The target is an HPt domain-containing protein from Penicillium.

Target sequence: MDAPTMQASREFFTNSRNGFVVYLQGLSAGETSGQDVTTIQTELRRISHRLSGWTGLLDDPNELTCSCLSDRCRNLSSIIVEVAELVTIRDGQLPVTVMKMFNMLAMQVGRLTLDGHREEDEYAQGFERMAKDEDRRWQIGSQGPDDGRAAILFGLWTRMNRTSEHGLDCTCR

Starting binder sequence: MRELYFLAEFTIESLGLEPDFMVMKEGDRVNVYKIDENGNKKLVITIYKDGRVELLEPDIEEAREIAEEIERRVR

Folding the sequences together gives this model.
């Protein structure tokens, strides 16, 4: 097998990202596919390790990469391990709060792009719009009673979006 | 360097050794770590910019397998 070219590298990234999103979306819909807790946790840790590696890839100043994308990969890598520790299965079902966390993770992973040039990546554009809508709902939205679940979800969402300060030329979201 | 990073990721995936190994691009090197049960990472392979593969933990069978396959694919 020949060493991957830069075109093949983009394909590996895209295939990995898309596969992670499909898996996370399934969990967000309660689809365990017969997996036990340990299997789900192992798959989530696999995703976390890949995101951590992408963080290292995007931190290289010689690549002229914006730090916001790297910051988000780092945040997601950490958060997905935390969510993995919350996975339980009761009567074949995941907790509703955990499923909502997977929905949030799917949106954030789906919006990742390798070169930061998202108009060529319609998949990521769709998730970027969904993430913006979700963020808008959180900022307008929770005026109801103090709900501990809502506070946890909002805190997690805020952590997923936390970034370092950037110059005006930054293209990340 | 991105090509070497994804070569290492692809090699580990094709050998079925996820999640036990993690790949990081660190400066002008690609480093492969083995992850133990406690989440501790140990550097086992370094891939240099010129494509040379250095096996740092030859006693770890899976690391030898990864290094040999990466060397074959770099050529």
């Amino acid at each position: 097998m020949d060493a991957p070219t830069m075109q093949a590298s983009r394909e590996f990234f895209t295939n990995s990202r898309n596969g992670f999103v499909v898996y996370l979306q399934g969990l967000s819909a309660g689809e365990t596919s017969g997996q036990d807790v340990t299997t789900i946790q192992t798959e989530l840790r696999r995703i976390s390790h890949r995101l951590s590696g992408w963080t290292g890839l995007l931190d290289d100043p010689n690549e002229l990469t914006c730090s916001c994308l790297s910051d988000r990969c780092r945040n997601l890598s950490s958060i997905i391990v935390e969510v993995a520790e919350l996975v339980t299965i009761r009567d074949g079902q995941l907790p509703v709060t955990v499923m909502k966390m997977f929905n949030m993770l799917a949106m954030q992973v789906g919006r990742l792009t390798l070169d930061g040039h998202r108009e060529e990546d319609e998949y990521a554009q769709g998730f970027e719009r969904m993430a913006k809508d979700e963020d808008r709902r959180w900022q307008i939205g929770s005026q109801g009673p103090d709900d501990g679940r809502a506070a946890i979800l909002f805190g997690l969402w805020t952590r997923m979006n936390r970034t370092s300060e950037h110059g005006l030329d930054c293209t990340c979201r | 360097m991105r090509e070497l990073y994804f070569l290492a990721e692809f090699t580990i995936e094709s050998l079925g050794l996820e999640p036990d190994f993690m790949v990081m691009k660190e400066g002008d090197r690609v480093n492969v770590y083995k992850i133990d049960e406690n989440g501790n990472k140990k550097l086992v392979i370094t891939i240099y910019k010129d494509g040379r593969v250095e096996l740092l933990e030859p006693d770890i069978e899976e690391a030898r397998e990864i290094a040999e396959e990466i060397e074959r694919r770099v050529r």

All structures and binding effects here are model predictions, so experiments might show something different.

Does G39D weaken the interaction, given that the binder's Gly39, on strand 3, has no steady contact with the target? No, predicted binding is essentially unaffected. The new aspartate only grazes the target's His49, probably too lightly to matter, and the starting design remains the running best.

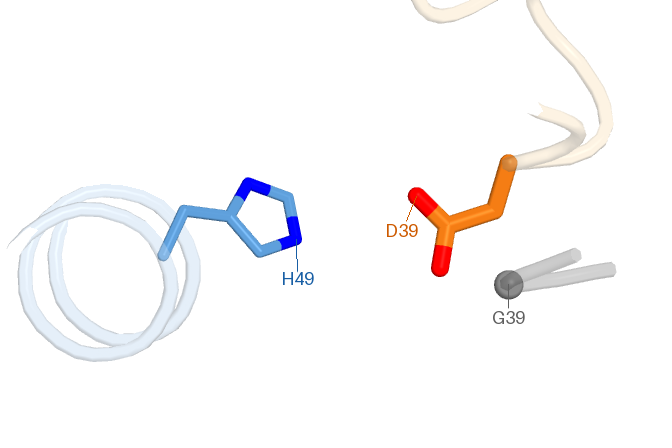
G39D near target His49, with the old residue in gray, the new side chain in orange and the target in blue. The close-ups each come from a single predicted structure, whose polar contacts are dashed; only those that persist from model to model count as bonds in the text.

Is binding better after I35V, which shortens a strand 2 side chain resting on the target's His49? Not better: the prediction is about the same. Valine hardly reaches the histidine, suggesting that close packing here contributes little. Ile35 stays.

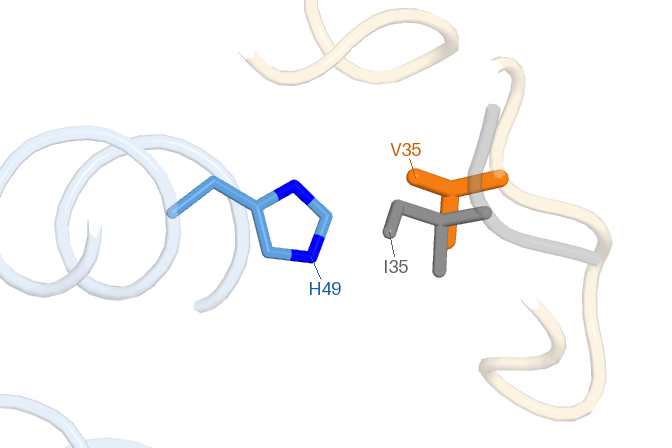
I35V beside target His49.

What is the net effect of L7P, at a helix 1 leucine with no steady target contact? A loss in predicted binding, so Leu7 stays. The candidate cannot be placed reliably on the target. Proline lacks a backbone amide hydrogen and probably distorts the helix that supplies much of the interface.

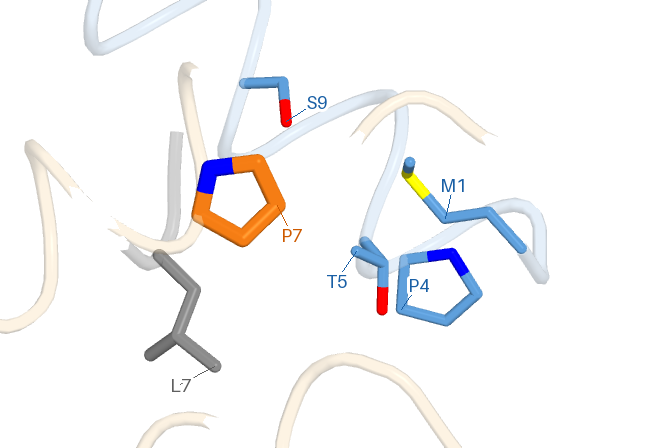
L7P with target Met1, Pro4, Thr5 and Ser9.

Does E3A, which trims a helix 1 glutamate lying against the target's Thr5, weaken the interaction? Yes, the modelled interaction is weaker, and Glu3 is kept. No dependable bound structure emerges, but alanine may lack the reach or charge this position needs.

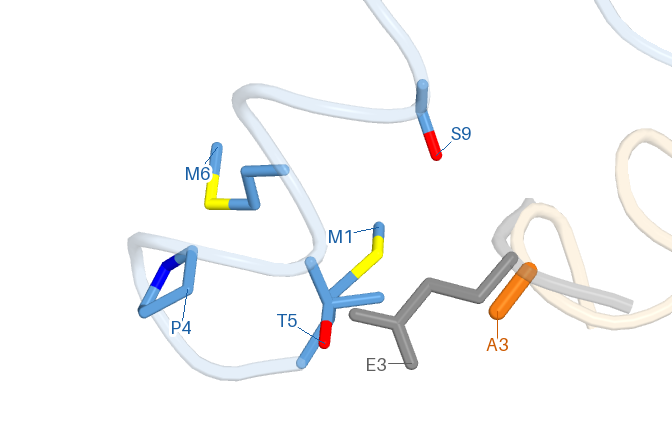
E3A with target Pro4, Thr5, Met6 and Ser9.

The binder's Phe6, on helix 1, nestles among target Ser9, Phe12, Phe13, Leu57 and Leu114. Is binding better after F6S? No, it is predicted to be worse, and the binder's placement becomes uncertain. A small, polar serine presumably leaves this largely hydrophobic pocket unfilled, so Phe6 stays.

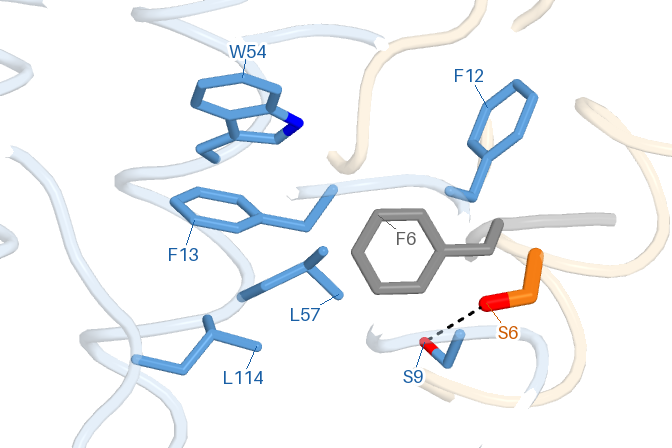
F6S among target Phe12, Phe13, Leu57 and Leu114.

What is the net effect of pairing E3V with M22N, replacing the glutamate against target Thr5 and a strand 1 methionine against target His49? A computed loss, and neither is kept. The docking is unreliable, and the cause could be either substitution: valine suits helices poorly, while asparagine offers less nonpolar surface than methionine.

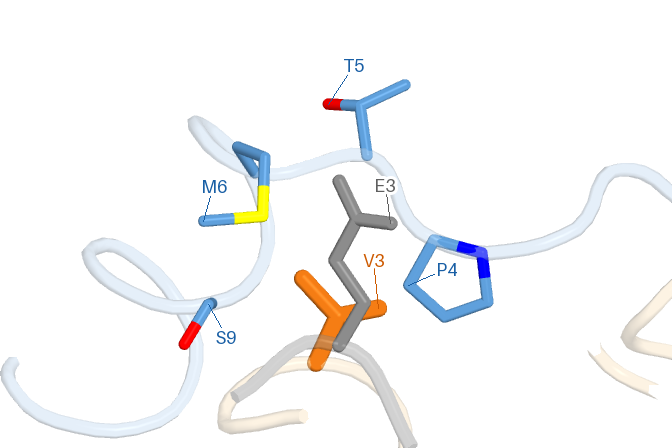
E3V with target Pro4, Thr5, Met6 and Ser9.

Does R73Y, at a helix 2 arginine with no lasting target contact, weaken the interaction? No, it is predicted to tighten greatly, making this candidate the running best. Tyr73 lies against the target's Met1. Elsewhere, binder Arg2 gains contact with target Glu63 and a hydrogen bond to the target backbone at Leu114, while binder Glu13 forms a salt bridge with target Arg50. The ring may steady the target's N-terminus and help helix 1 settle into place.

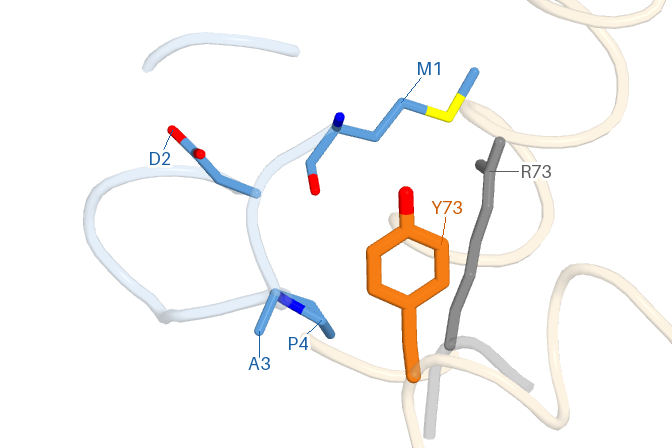
R73Y beside target Met1, Asp2, Ala3 and Pro4.

The binder's Glu9, on helix 1, touches target Phe12, forms a salt bridge with Arg50 and hydrogen-bonds to Trp54. Is binding better after E9D? No, the prediction is far worse, with no convincing bound arrangement. Aspartate keeps the charge but is one methylene shorter, probably too short to reach both polar partners. Glu9 stays.

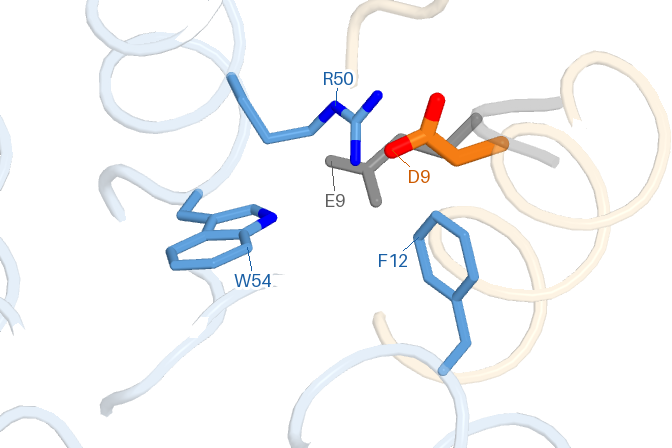
E9D with target Phe12, Arg50 and Trp54.

Binder Tyr5, on helix 1, rests on target Gly53, Trp54 and Leu57 and hydrogen-bonds to the backbone of the first two, while binder Val74, on helix 2, has no steady contact. What is the net effect of Y5F with V74L? A gain in predicted binding, and both enter the running best. Phe5 keeps the packing without the hydrogen bonds, and Leu74 brushes target Pro4. The hydroxyl seems dispensable, though neither substitution can be credited alone.

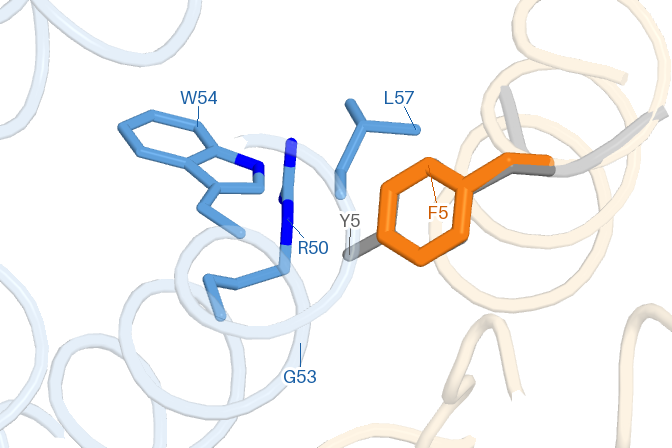
Y5F with target Gly53, Trp54 and Leu57.

Binder Leu7 now skims target Met1 and Pro4, and the binder's loop residue Glu18 forms salt bridges with target Arg46 and Arg50. Do L7F and E18D together weaken the interaction? Yes, the predicted loss is large, and both are discarded. Without a trustworthy structure the cause is open: phenylalanine may crowd the target's N-terminus, or aspartate may fall short of the arginines.

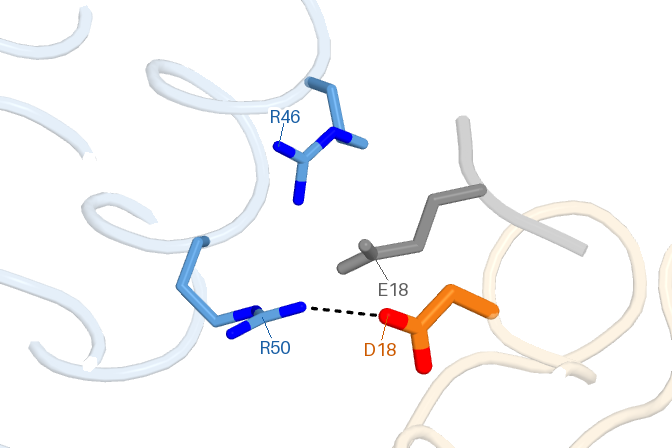
E18D beside target Arg46 and Arg50.

Is binding better after G39D on the current running best, where Gly39 still has no steady target contact? Better, yes, according to the model, and the substitution is carried forward. Asp39 now forms a salt bridge with target Arg45, while binder Pro19 and Lys25 gain packing against target Arg45 and Asp60, respectively. The same substitution is neutral in the starting design, so the intervening changes may have shifted the binder enough for the charges to pair.

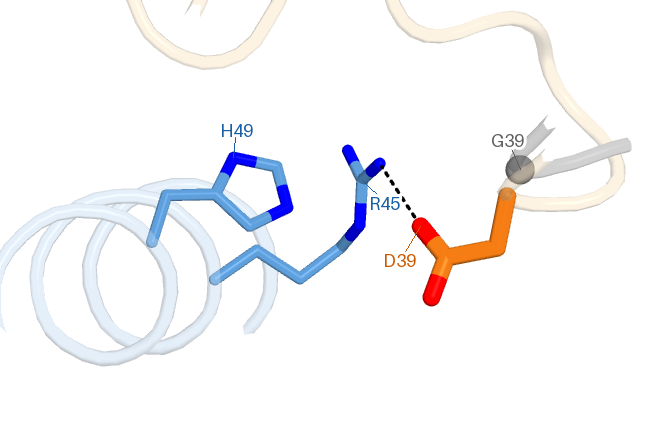
G39D with target Arg45 and His49.

What is the net effect of the reversion Y73R, now that Tyr73 lies against the target's Asp2? A large loss in computed binding, so tyrosine stays. Arginine only brushes target Met1, Ala3 and Pro4. Despite some new contacts elsewhere, binder Arg2 loses its hydrogen bond to target Leu114, and binder Glu13 its salt bridge to target Arg50. Both arrived with the tyrosine, supporting the idea that it helps seat helix 1.

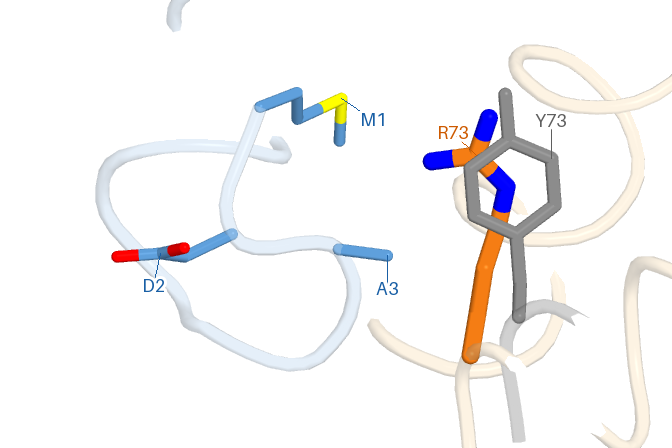
Y73R beside target Met1, Asp2 and Ala3.

Does E3M weaken the interaction, with Glu3 now touching target Thr5 and Met6? Yes, predicted binding falls sharply, and the candidate is dropped. Methionine keeps both contacts, but the neighboring binder Arg2 loses its packing against target Met6 and Glu63, along with its salt bridge to the latter. Glutamate may therefore help position Arg2, a job that an uncharged side chain might not do.

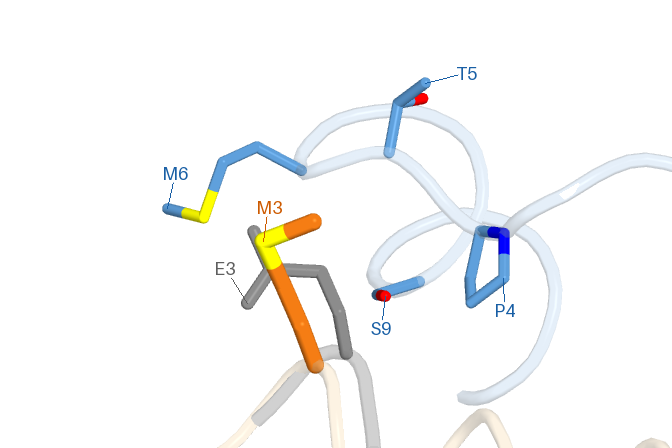
E3M with target Pro4, Thr5, Met6 and Ser9.

Is binding better after E3I with Y73W, replacing the glutamate against target Thr5 and Met6 and the tyrosine against target Asp2? No, it is expected to be far worse, and the running best stands. The model finds no reliable placement. Losing Glu3 fits the earlier setbacks at that position, but the bulkier tryptophan could also contribute.

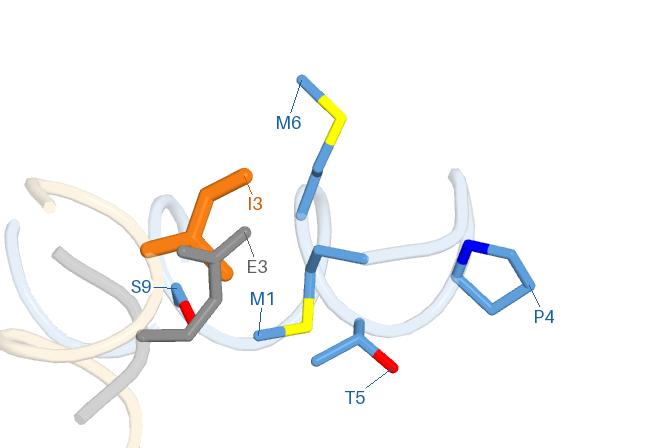
E3I with target Met1, Pro4, Thr5 and Met6.

The binder's Arg2, on helix 1, contacts target Met6 and Leu57, forms salt bridges with Glu63 and Asp115, and hydrogen-bonds to the Leu114 backbone, though it sits near the target's like-charged Arg10. What is the net effect of R2I? A large predicted loss, so Arg2 stays. Isoleucine retains only packing against target Met6 and Glu63, and binder Pro19 loses contact with target Thr42 and Arg45. Arginine's polar bonds apparently outweigh any repulsion.

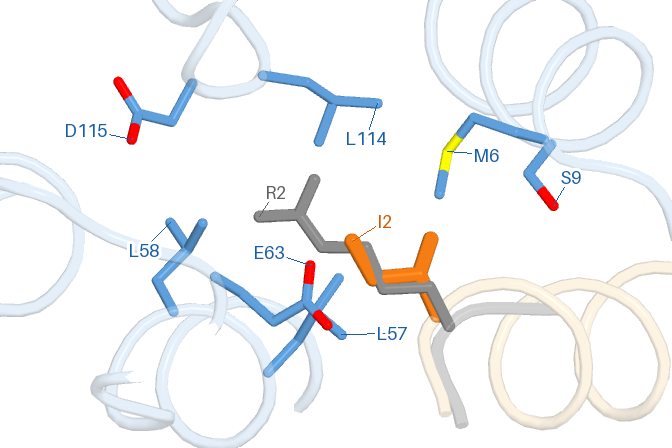
R2I with target Met6, Leu57, Glu63, Leu114 and Asp115.

The best design overall carries Y5F, G39D, R73Y and V74L. It has a confidently modelled interface and is predicted to bind far better than the start.

Final binder sequence: MRELFFLAEFTIESLGLEPDFMVMKEGDRVNVYKIDENDNKKLVITIYKDGRVELLEPDIEEAREIAEEIERYLR

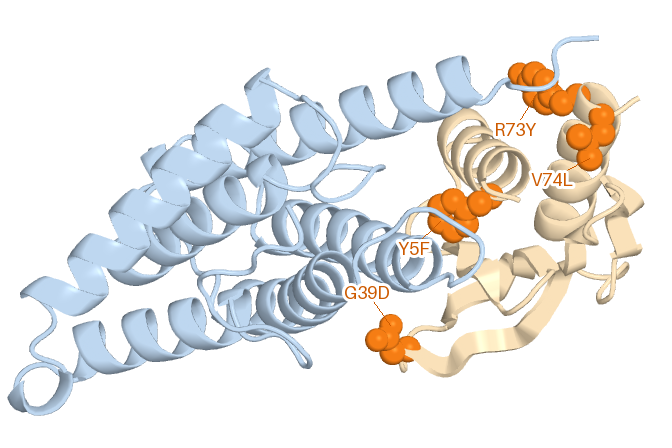
The final complex, with the target in pale blue, the binder in pale orange and side chains that differ from the start as orange spheres.

The predictions favor a binder whose first helix presents aromatic rings flanked by long, charged side chains. Phe6 fills the target pocket around Phe12, Phe13 and Leu114, while Phe5 covers target Gly53, Trp54 and Leu57. On one side, binder Arg2 pairs with target Glu63 and Asp115, apparently supported by binder Glu3. On the other, the binder's acidic Glu9, Glu13, Glu18 and Asp39 meet the target's Arg45, Arg46 and Arg50, although Asp39 helps only in the later background. On helix 2, position 73 strongly favors tyrosine over arginine beside the target's N-terminus.

The predictions argue against proline within helix 1, a small polar residue at binder position 6, a shorter acid at position 9, and nonpolar replacements for Arg2 or Glu3. Substitutions at positions 18 and 22 deserve caution, though they lose only in combination with other changes, while position 35 tolerates the smaller valine.